The target is a hemerythrin-like domain-containing protein from the unclassified Microgenomates group.

Target sequence: MDIFYDHIILIHEIHSEVEMLDVSEKDKKEMVQLIEETIHQRILHIILDHLHKDHHEEFLTRFQAAPQDGALLDFLKGKVADIEERIKEAAEEVKYELLKELRKHTSK

Starting nanobody, numbered sequentially along the chain: DVQLVESGGGLVQPGGSLRLSCAASESSISGYFMAWYRQGPGEQRELVAVILPDGSTVYADSVKGRFTISRDNAKNMVYLLMSNLRPEDTAVYYCNRILGDPWGQGTQVTVSS

Predicted starting complex, target first:
Amino acid sequence: MDIFYDHIILIHEIHSEVEMLDVSEKDKKEMVQLIEETIHQRILHIILDHLHKDHHEEFLTRFQAAPQDGALLDFLKGKVADIEERIKEAAEEVKYELLKELRKHTSK
Amino acid sequence: DVQLVESGGGLVQPGGSLRLSCAASESSISGYFMAWYRQGPGEQRELVAVILPDGSTVYADSVKGRFTISRDNAKNMVYLLMSNLRPEDTAVYYCNRILGDPWGQGTQVTVSS
Repeated sequence: MDIFYDHIILIHEIHSEVEMLDVSEKDKKEMVQLIEETIHQRILHIILDHLHKDHHEEFLTRFQAAPQDGALLDFLKGKVADIEERIKEAAEEVKYELLKELRKHTSK
Repeated sequence: DVQLVESGGGLVQPGGSLRLSCAASESSISGYFMAWYRQGPGEQRELVAVILPDGSTVYADSVKGRFTISRDNAKNMVYLLMSNLRPEDTAVYYCNRILGDPWGQGTQVTVSS
């Protein structure tokens, strides 16, 4: 599913890191899905933490209806000046944490 | 993959109350944004309430003060307590993670005198 912030989070780096793991192709697909879902949950949390409560319902409603809509990023930038940087930082933090955990279980 | 089963719907008079339940299986809902949605006849599915992993909540303006979303992570359950129901609340109600797929069957709520 395409998300309005996909160009910020560099999701292809996750695919590259998972591809190097010594696990089945089925397990690689499941790992990528889990990591992507975790990143999206964390990014939504960051957005709501910085967006004033009065805008939460509007954002979540529009996001659910059209998650790929680039106007959502423009809306957020108008309310939270550094939102793009915060999204990028959150995604990098999650990537690091989850890849570290996955390598621990596969390398032992 | 999480599987979601909604229940608790029914026919109720205006001003009445209902408690909807969402039973999750196959995967834990802990750590996920969980939400209730509804779809009226000929309408698009709309967001009703969201509960975040930290327990904070977001409500559509049309239901604020009347509906309460809650979760029980130990039982893998999400709930929607609906009070002071109105005819415009008539819809099929669904539970899911934000941007979740697939959808359950939903539970019908009908508010009619």

All structures and outcomes here come from a computational model and have not been confirmed by measurement.

Design 1 makes the swap Y59G in CDR2 of the starting nanobody, and computed binding stays about level. Tyrosine and glycine both only graze target E57, so the ring appears to contribute little. The starting nanobody remains the template, meaning the best design so far, on which each new design is built and against which it is judged.

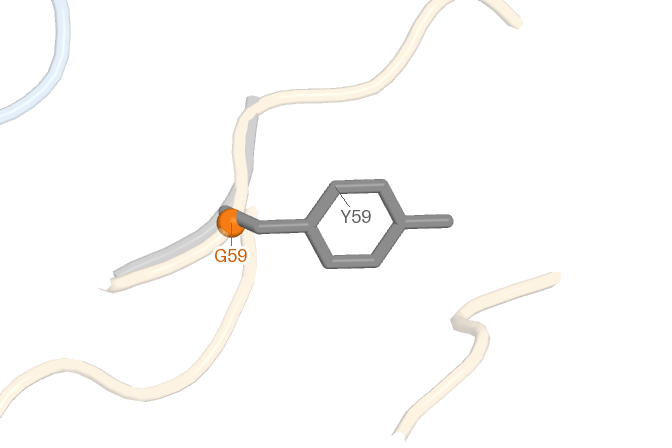
Y59G, with no target residue near enough to draw; in the close-ups, old side chains are gray, new ones orange and target residues blue. Only one of the repeated predictions is pictured each time, with dashes for its possible hydrogen bonds; the text counts only contacts that most of the models share.

Design 2 combines F33T+I98G, and computed binding goes down sharply. In the template, F33 of CDR1 lies against target L44, H45 and L48 and forms a backbone hydrogen bond with Q41, while I98 of CDR3 meets target L44 and F63. The variant cannot be placed reliably on the target. Both swaps remove nonpolar bulk from a largely hydrophobic patch, a likely cause, though their effects cannot be separated.

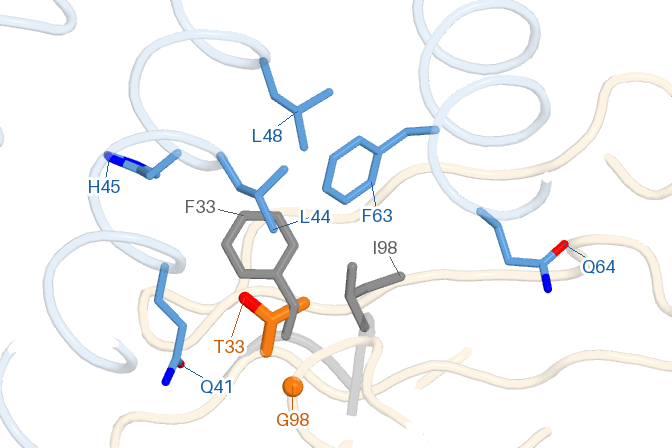
F33T+I98G, with target Q41, L44, H45, L48, F63 and Q64.

With R97K in CDR3, design 3 shows no real change in computed binding. Lysine keeps the salt bridge that arginine makes with target E37, suggesting that either positive side chain serves here. The template retains R97.

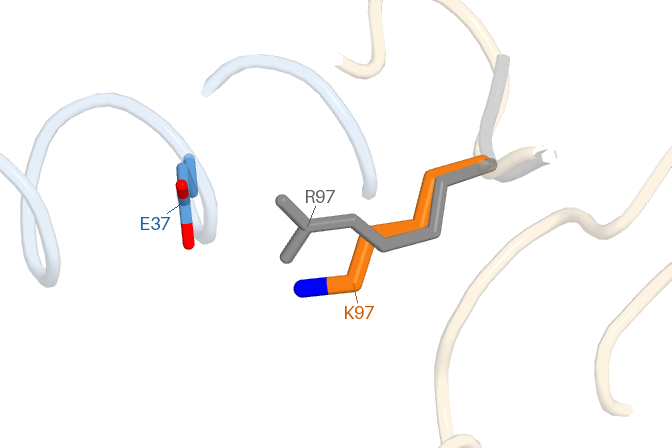
R97K, with target E37.

In design 4, L52Y+I98P+L99E sends computed binding far down. The template's L52, in CDR2, touches target L48. Its L99, next to I98 in CDR3, nestles among target M1, F63, Q64 and P67 and hydrogen-bonds to Q64 through the backbone. No dependable complex emerges for the variant. A charge in that mostly nonpolar niche, a proline constraining the loop or the larger ring at 52 could each be responsible.

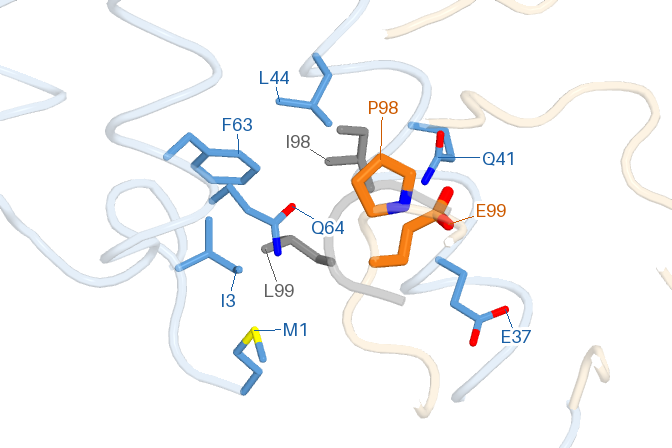
L99E and I98P laid onto the earlier design's pose, with target M1, I3, E37, Q41, L44, F63 and Q64.

Design 5 carries Y32R+L99M, and computed binding goes down. The ring of Y32, in CDR1, rests against target Q41 in the template, but the variant's position is too uncertain to assign new contacts. Methionine preserves the nonpolar character of L99 without its branched shape, and arginine replaces a flat ring with a flexible, charged chain. Either change might loosen the fit.

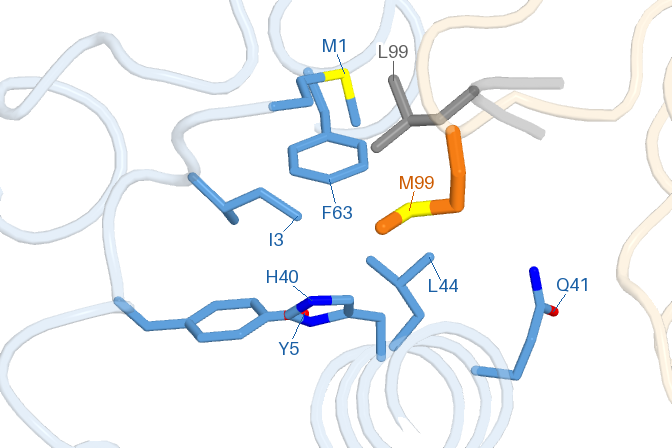
L99M, with target M1, I3, Y5, H40, Q41, L44 and F63.

A large fall in computed binding follows V58L+R97Y+L99N in design 6. The template's V58, in CDR2, sits against target H56, E57 and L60, and the variant has no trustworthy placement. Tyrosine cannot replace the salt bridge to target E37, asparagine puts a polar amide beside target F63, and leucine needs more room than valine. Which matters most is unresolved.

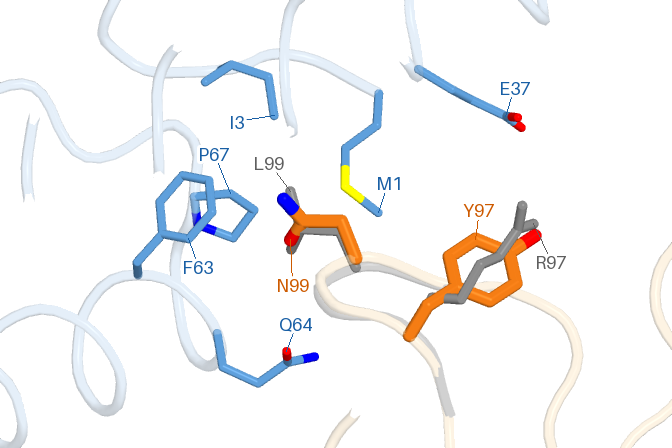
L99N and R97Y laid onto the earlier design's pose, with target M1, I3, E37, F63, Q64 and P67.

Design 7 introduces D101N in CDR3, and computed binding goes up. Neither aspartate nor asparagine makes lasting contact with the target. Elsewhere, binder Y32 gains a hydrogen bond to target E37, and binder L99 reaches target I3. The effect is presumably indirect: removing a negative charge may settle the loop or ease the approach to an acidic target. This design becomes the template.

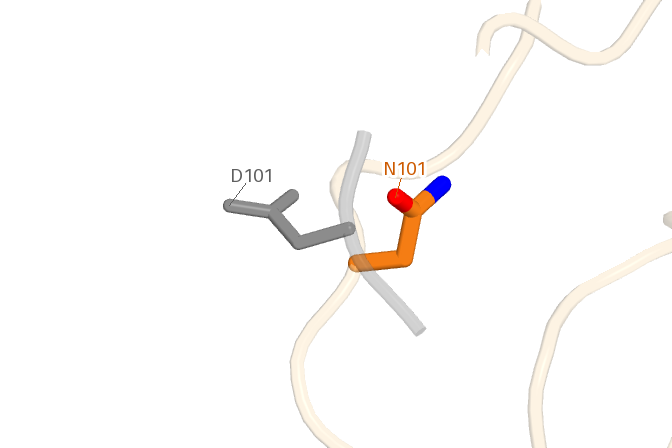
D101N, with no target residue near enough to draw.

L52F alone makes design 8, and computed binding goes down steeply. Leucine touches target L48 in the template, whereas the phenylalanine variant finds no well-defined position. The larger, rigid ring may be hard to accommodate with the rest of the nanobody as it stands, but there are no new contacts to confirm this.

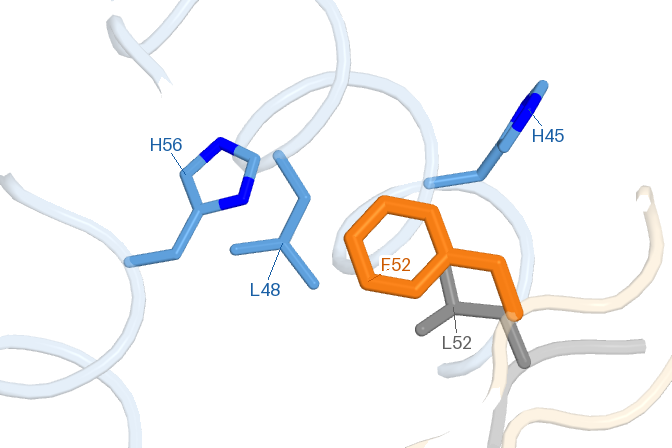
L52F, with target H45, L48 and H56.

Design 9 groups L52F+V58T+Y59G in CDR2, and computed binding again goes down, though less than with L52F alone. The swaps alter the residues facing target L48 and the H56, E57 and L60 surface. The modelled complex is too uncertain to show what replaces those contacts, and the template stays as it is.

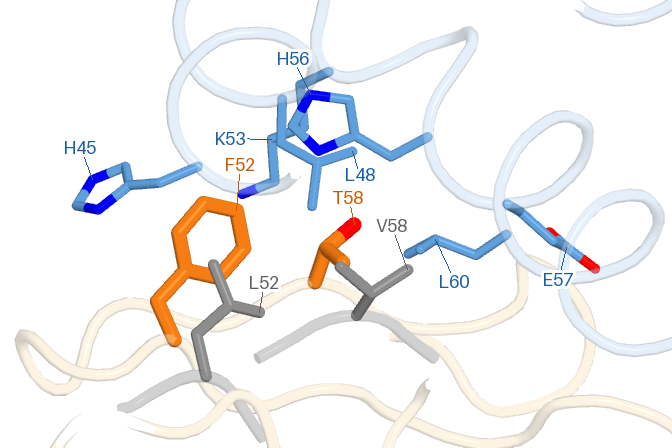
V58T and L52F, with target H45, L48, K53, H56, E57 and L60.

For design 10, the swaps are S30R+S56D, in CDR1 and CDR2 respectively, and computed binding goes up. Neither position holds a steady contact with the target before or after, so contacts do not explain the gain. The new charges might act at a distance or influence loop shape. Both are carried into the new template.

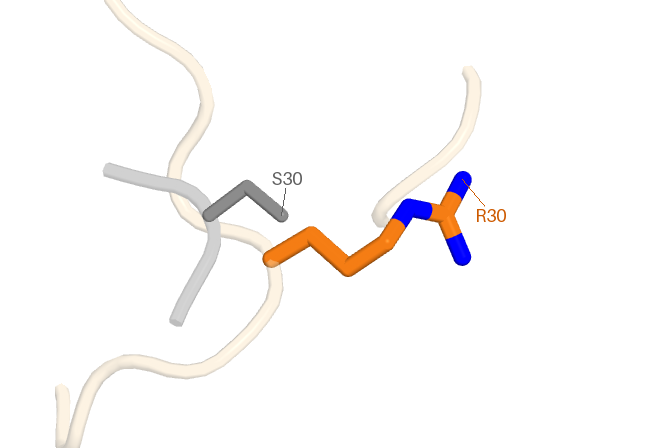
S30R, with no target residue near enough to draw.

Design 11 tests G31V in CDR1, and computed binding goes down. Valine, like glycine, only brushes target Q41. Contacts do appear elsewhere: binder L52 meets target H45, L99 meets target H40, and the backbone of framework residue D61 hydrogen-bonds to target E57. These do not account for the decline. A branched residue may strain a loop shape that glycine permits, and G31 is kept.

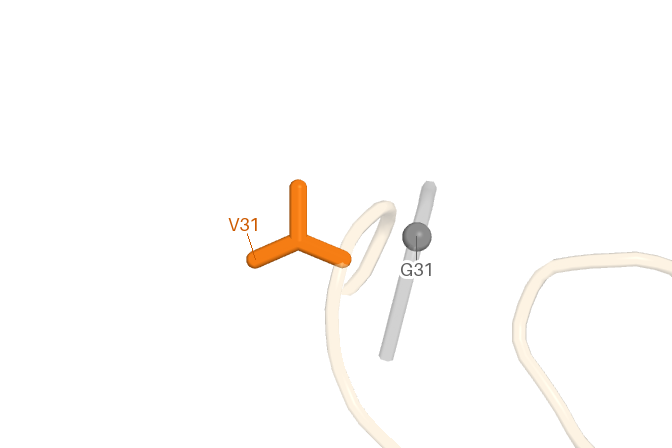
G31V, with no target residue near enough to draw.

Design 12 returns to L52F+V58T+Y59G, now on the template containing R30 and D56, and computed binding goes up by a wide margin. F52 spans target H45 and L48, where leucine reached only L48. T58 gives up valine's contacts with target E57 and L60, but stays against H56 and hydrogen-bonds to it. G59 still only skims target E57. The backbones of binder T57 and D61 gain hydrogen bonds to target K53 and E57 respectively, and binder I98 picks up contact with target L44. Meanwhile, binder D54 loses its hydrogen bond and close contact with target H45, and binder R97 loses its salt bridge to E37.

A broader ring and a hydroxyl plausibly suit this histidine-bearing surface. Yet the same swaps lowered computed binding in design 9, so their benefit seems to depend on R30, D56 or both. Design 12 becomes the template.

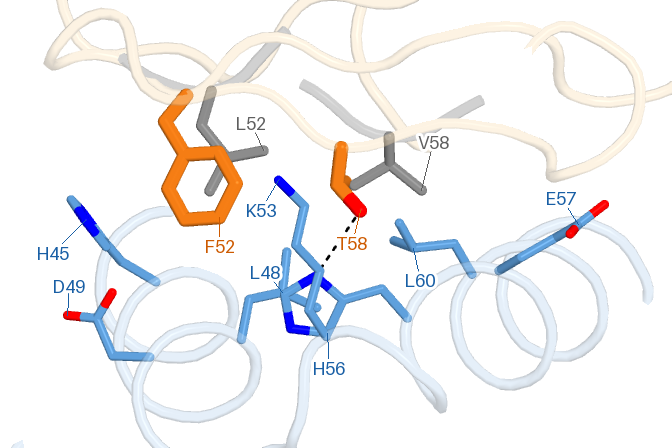
V58T and L52F, with target H45, L48, D49, K53, H56, E57 and L60.

With D54S+T58G+G59P, design 13 takes computed binding a long way down. In the template, D54 and G59 have only glancing contacts with target H45 and E57, while T58 bonds to target H56. The variant is not placed with any certainty. Glycine removes the bonding hydroxyl, and proline restricts the adjacent backbone, so either could disturb this edge of the interface.

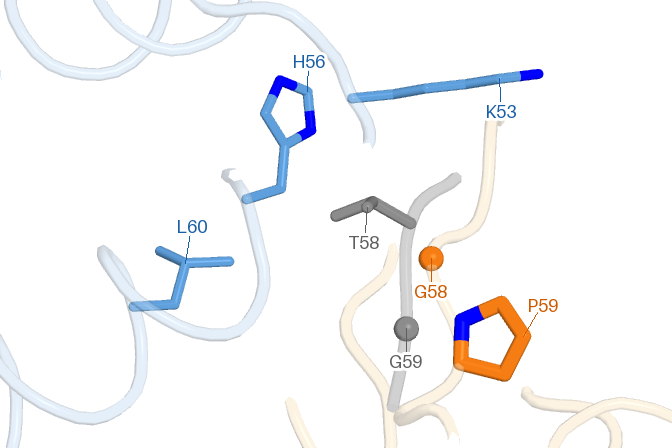
T58G and G59P, with target K53, H56 and L60.

Design 14 pairs F52L+D54R, and computed binding drops heavily. Leucine removes the ring that covers target H45 and L48, and arginine reverses the charge of a residue at the fringe of H45. The model settles on no clear arrangement, leaving the share of each swap unknown.

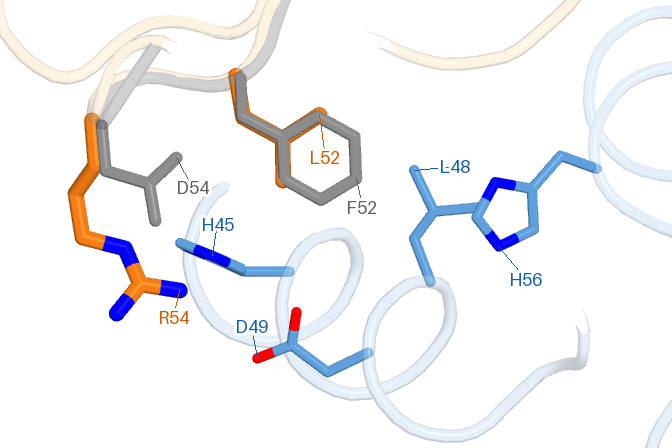
F52L and D54R laid onto the earlier design's pose, with target H45, L48, D49 and H56.

In design 15, F33V+V50F+F52L also brings computed binding far down. V33 keeps target L44 and L48 but loses H45 and the backbone bond to Q41, and L52 retains only target L48. F50 in CDR2 reaches target H56 and L60, where valine merely grazed L60. Binder P53 and I98 gain contacts with target H45 and L60 respectively. However, binder T58 loses its hold on target H56, and Y32 its bond to target E37. The new ring at 50 may displace T58, and it apparently cannot make up for the rings removed.

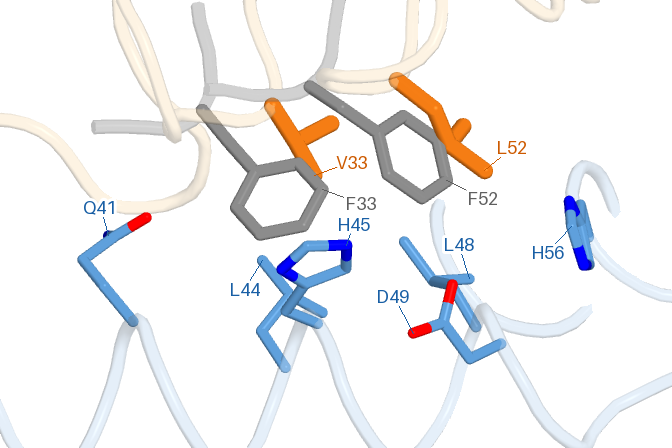
F33V and F52L, with target Q41, L44, H45, L48, D49 and H56.

Design 16 makes the single reversion T58V, and computed binding goes down. Valine touches target H56, E57 and L60 but cannot hydrogen-bond to H56. Binder F52 also loses target H45, and the bonds from binder T57 to target K53 and from Y32 to E37 disappear. In exchange, binder R97 regains its salt bridge to target E37, P53 meets target H45, and D1 bonds to target Q33. Because valine and threonine are similar in size, the hydroxyl probably helps set how this template sits.

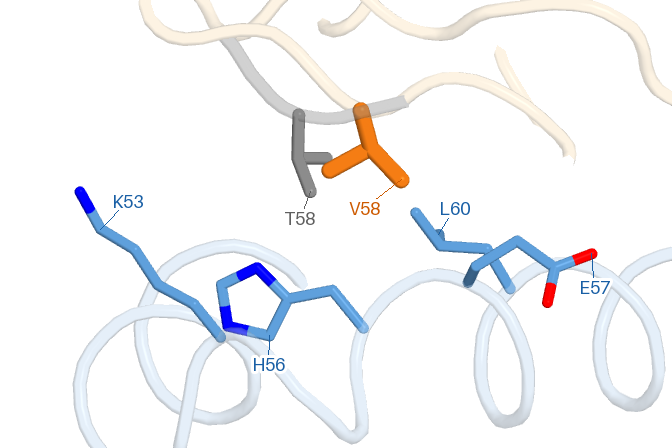
T58V, with target K53, H56, E57 and L60.

D54E in design 17 leaves computed binding essentially where it was. The longer glutamate forms a hydrogen bond with target H45, which aspartate only approaches, and binder P53 also comes against H45. A bond at the edge of the interface may gain little over one with water. The template keeps D54.

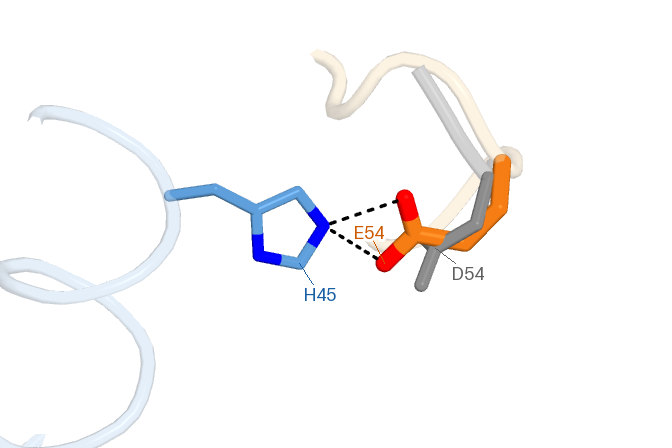
D54E, with target H45.

Design 18 joins F33I+T58V, and computed binding goes down sharply. The swaps remove the ring lying across target L44, H45 and L48 and the hydroxyl bonded to target H56, and no reliable complex results. The fall exceeds that for T58V alone, suggesting that isoleucine, though hydrophobic, is a poor substitute for the flat ring here.

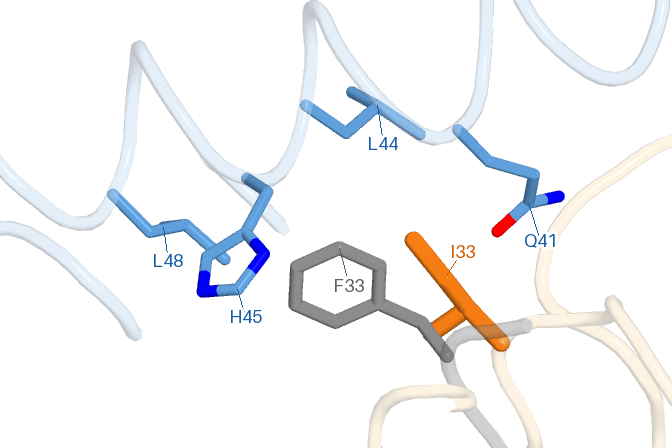
F33I, with target Q41, L44, H45 and L48.

F33I+L99G in design 19 likewise produces a large drop in computed binding. Along with the loss of the F33 ring, glycine leaves no side chain to fill the niche among target M1, F63, Q64 and P67. The variant's placement is uncertain, and weakening both nonpolar anchors at once is a likely explanation.

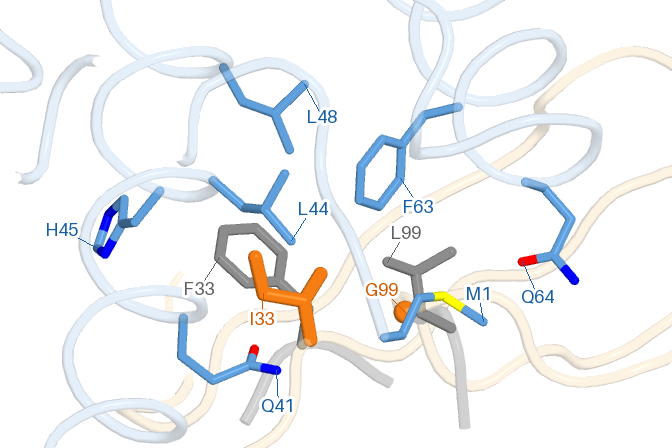
F33I+L99G, with target M1, Q41, L44, H45, L48, F63 and Q64.

The best design overall is design 12, which carries S30R+L52F+S56D+V58T+Y59G+D101N. Its computed binding is far above that of the starting nanobody, and its interface is modelled with confidence.

Final sequence: DVQLVESGGGLVQPGGSLRLSCAASESSIRGYFMAWYRQGPGEQRELVAVIFPDGDTTGADSVKGRFTISRDNAKNMVYLLMSNLRPEDTAVYYCNRILGNPWGQGTQVTVSS

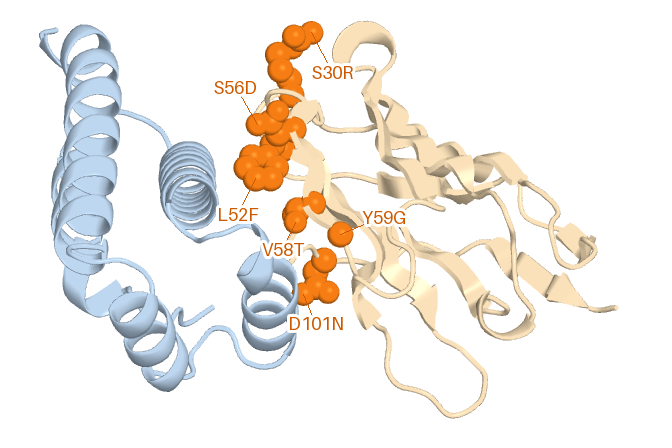
The whole final complex, with the target pale blue, the binder pale orange and the side chains that differ from the start as orange spheres.

The predictions favor a binder that covers the target's helical surface at L44, H45, L48 and F63 with large nonpolar side chains. In this nanobody, that means aromatic F33 and F52 over H45 and L48, branched I98 against L44 and F63, and L99 in the niche by M1, Q64 and P67. F52 is favored only in company, with T58 and G59 on a template carrying R30 and D56. Around this core, the predictions favor a small hydroxyl side chain at binder 58 for target H56, glycine at 31 and neutral asparagine at 101. Binder Y32 meets target E37 and Q41, while framework Y37 and L47, never varied, meet target Q64 and L60.

Lysine at 97, glutamate at 54 and glycine at 59 each make little predicted difference on their own. The changes to avoid are shrinking the ring at 33, removing the hydroxyl at 58, and putting polar residues or backbone-altering glycine or proline at 98 and 99, although the evidence for 33, 98 and 99 comes from combined swaps. Added contacts alone do not ensure that computed binding goes up, and a swap disfavored on one template can be favored on another.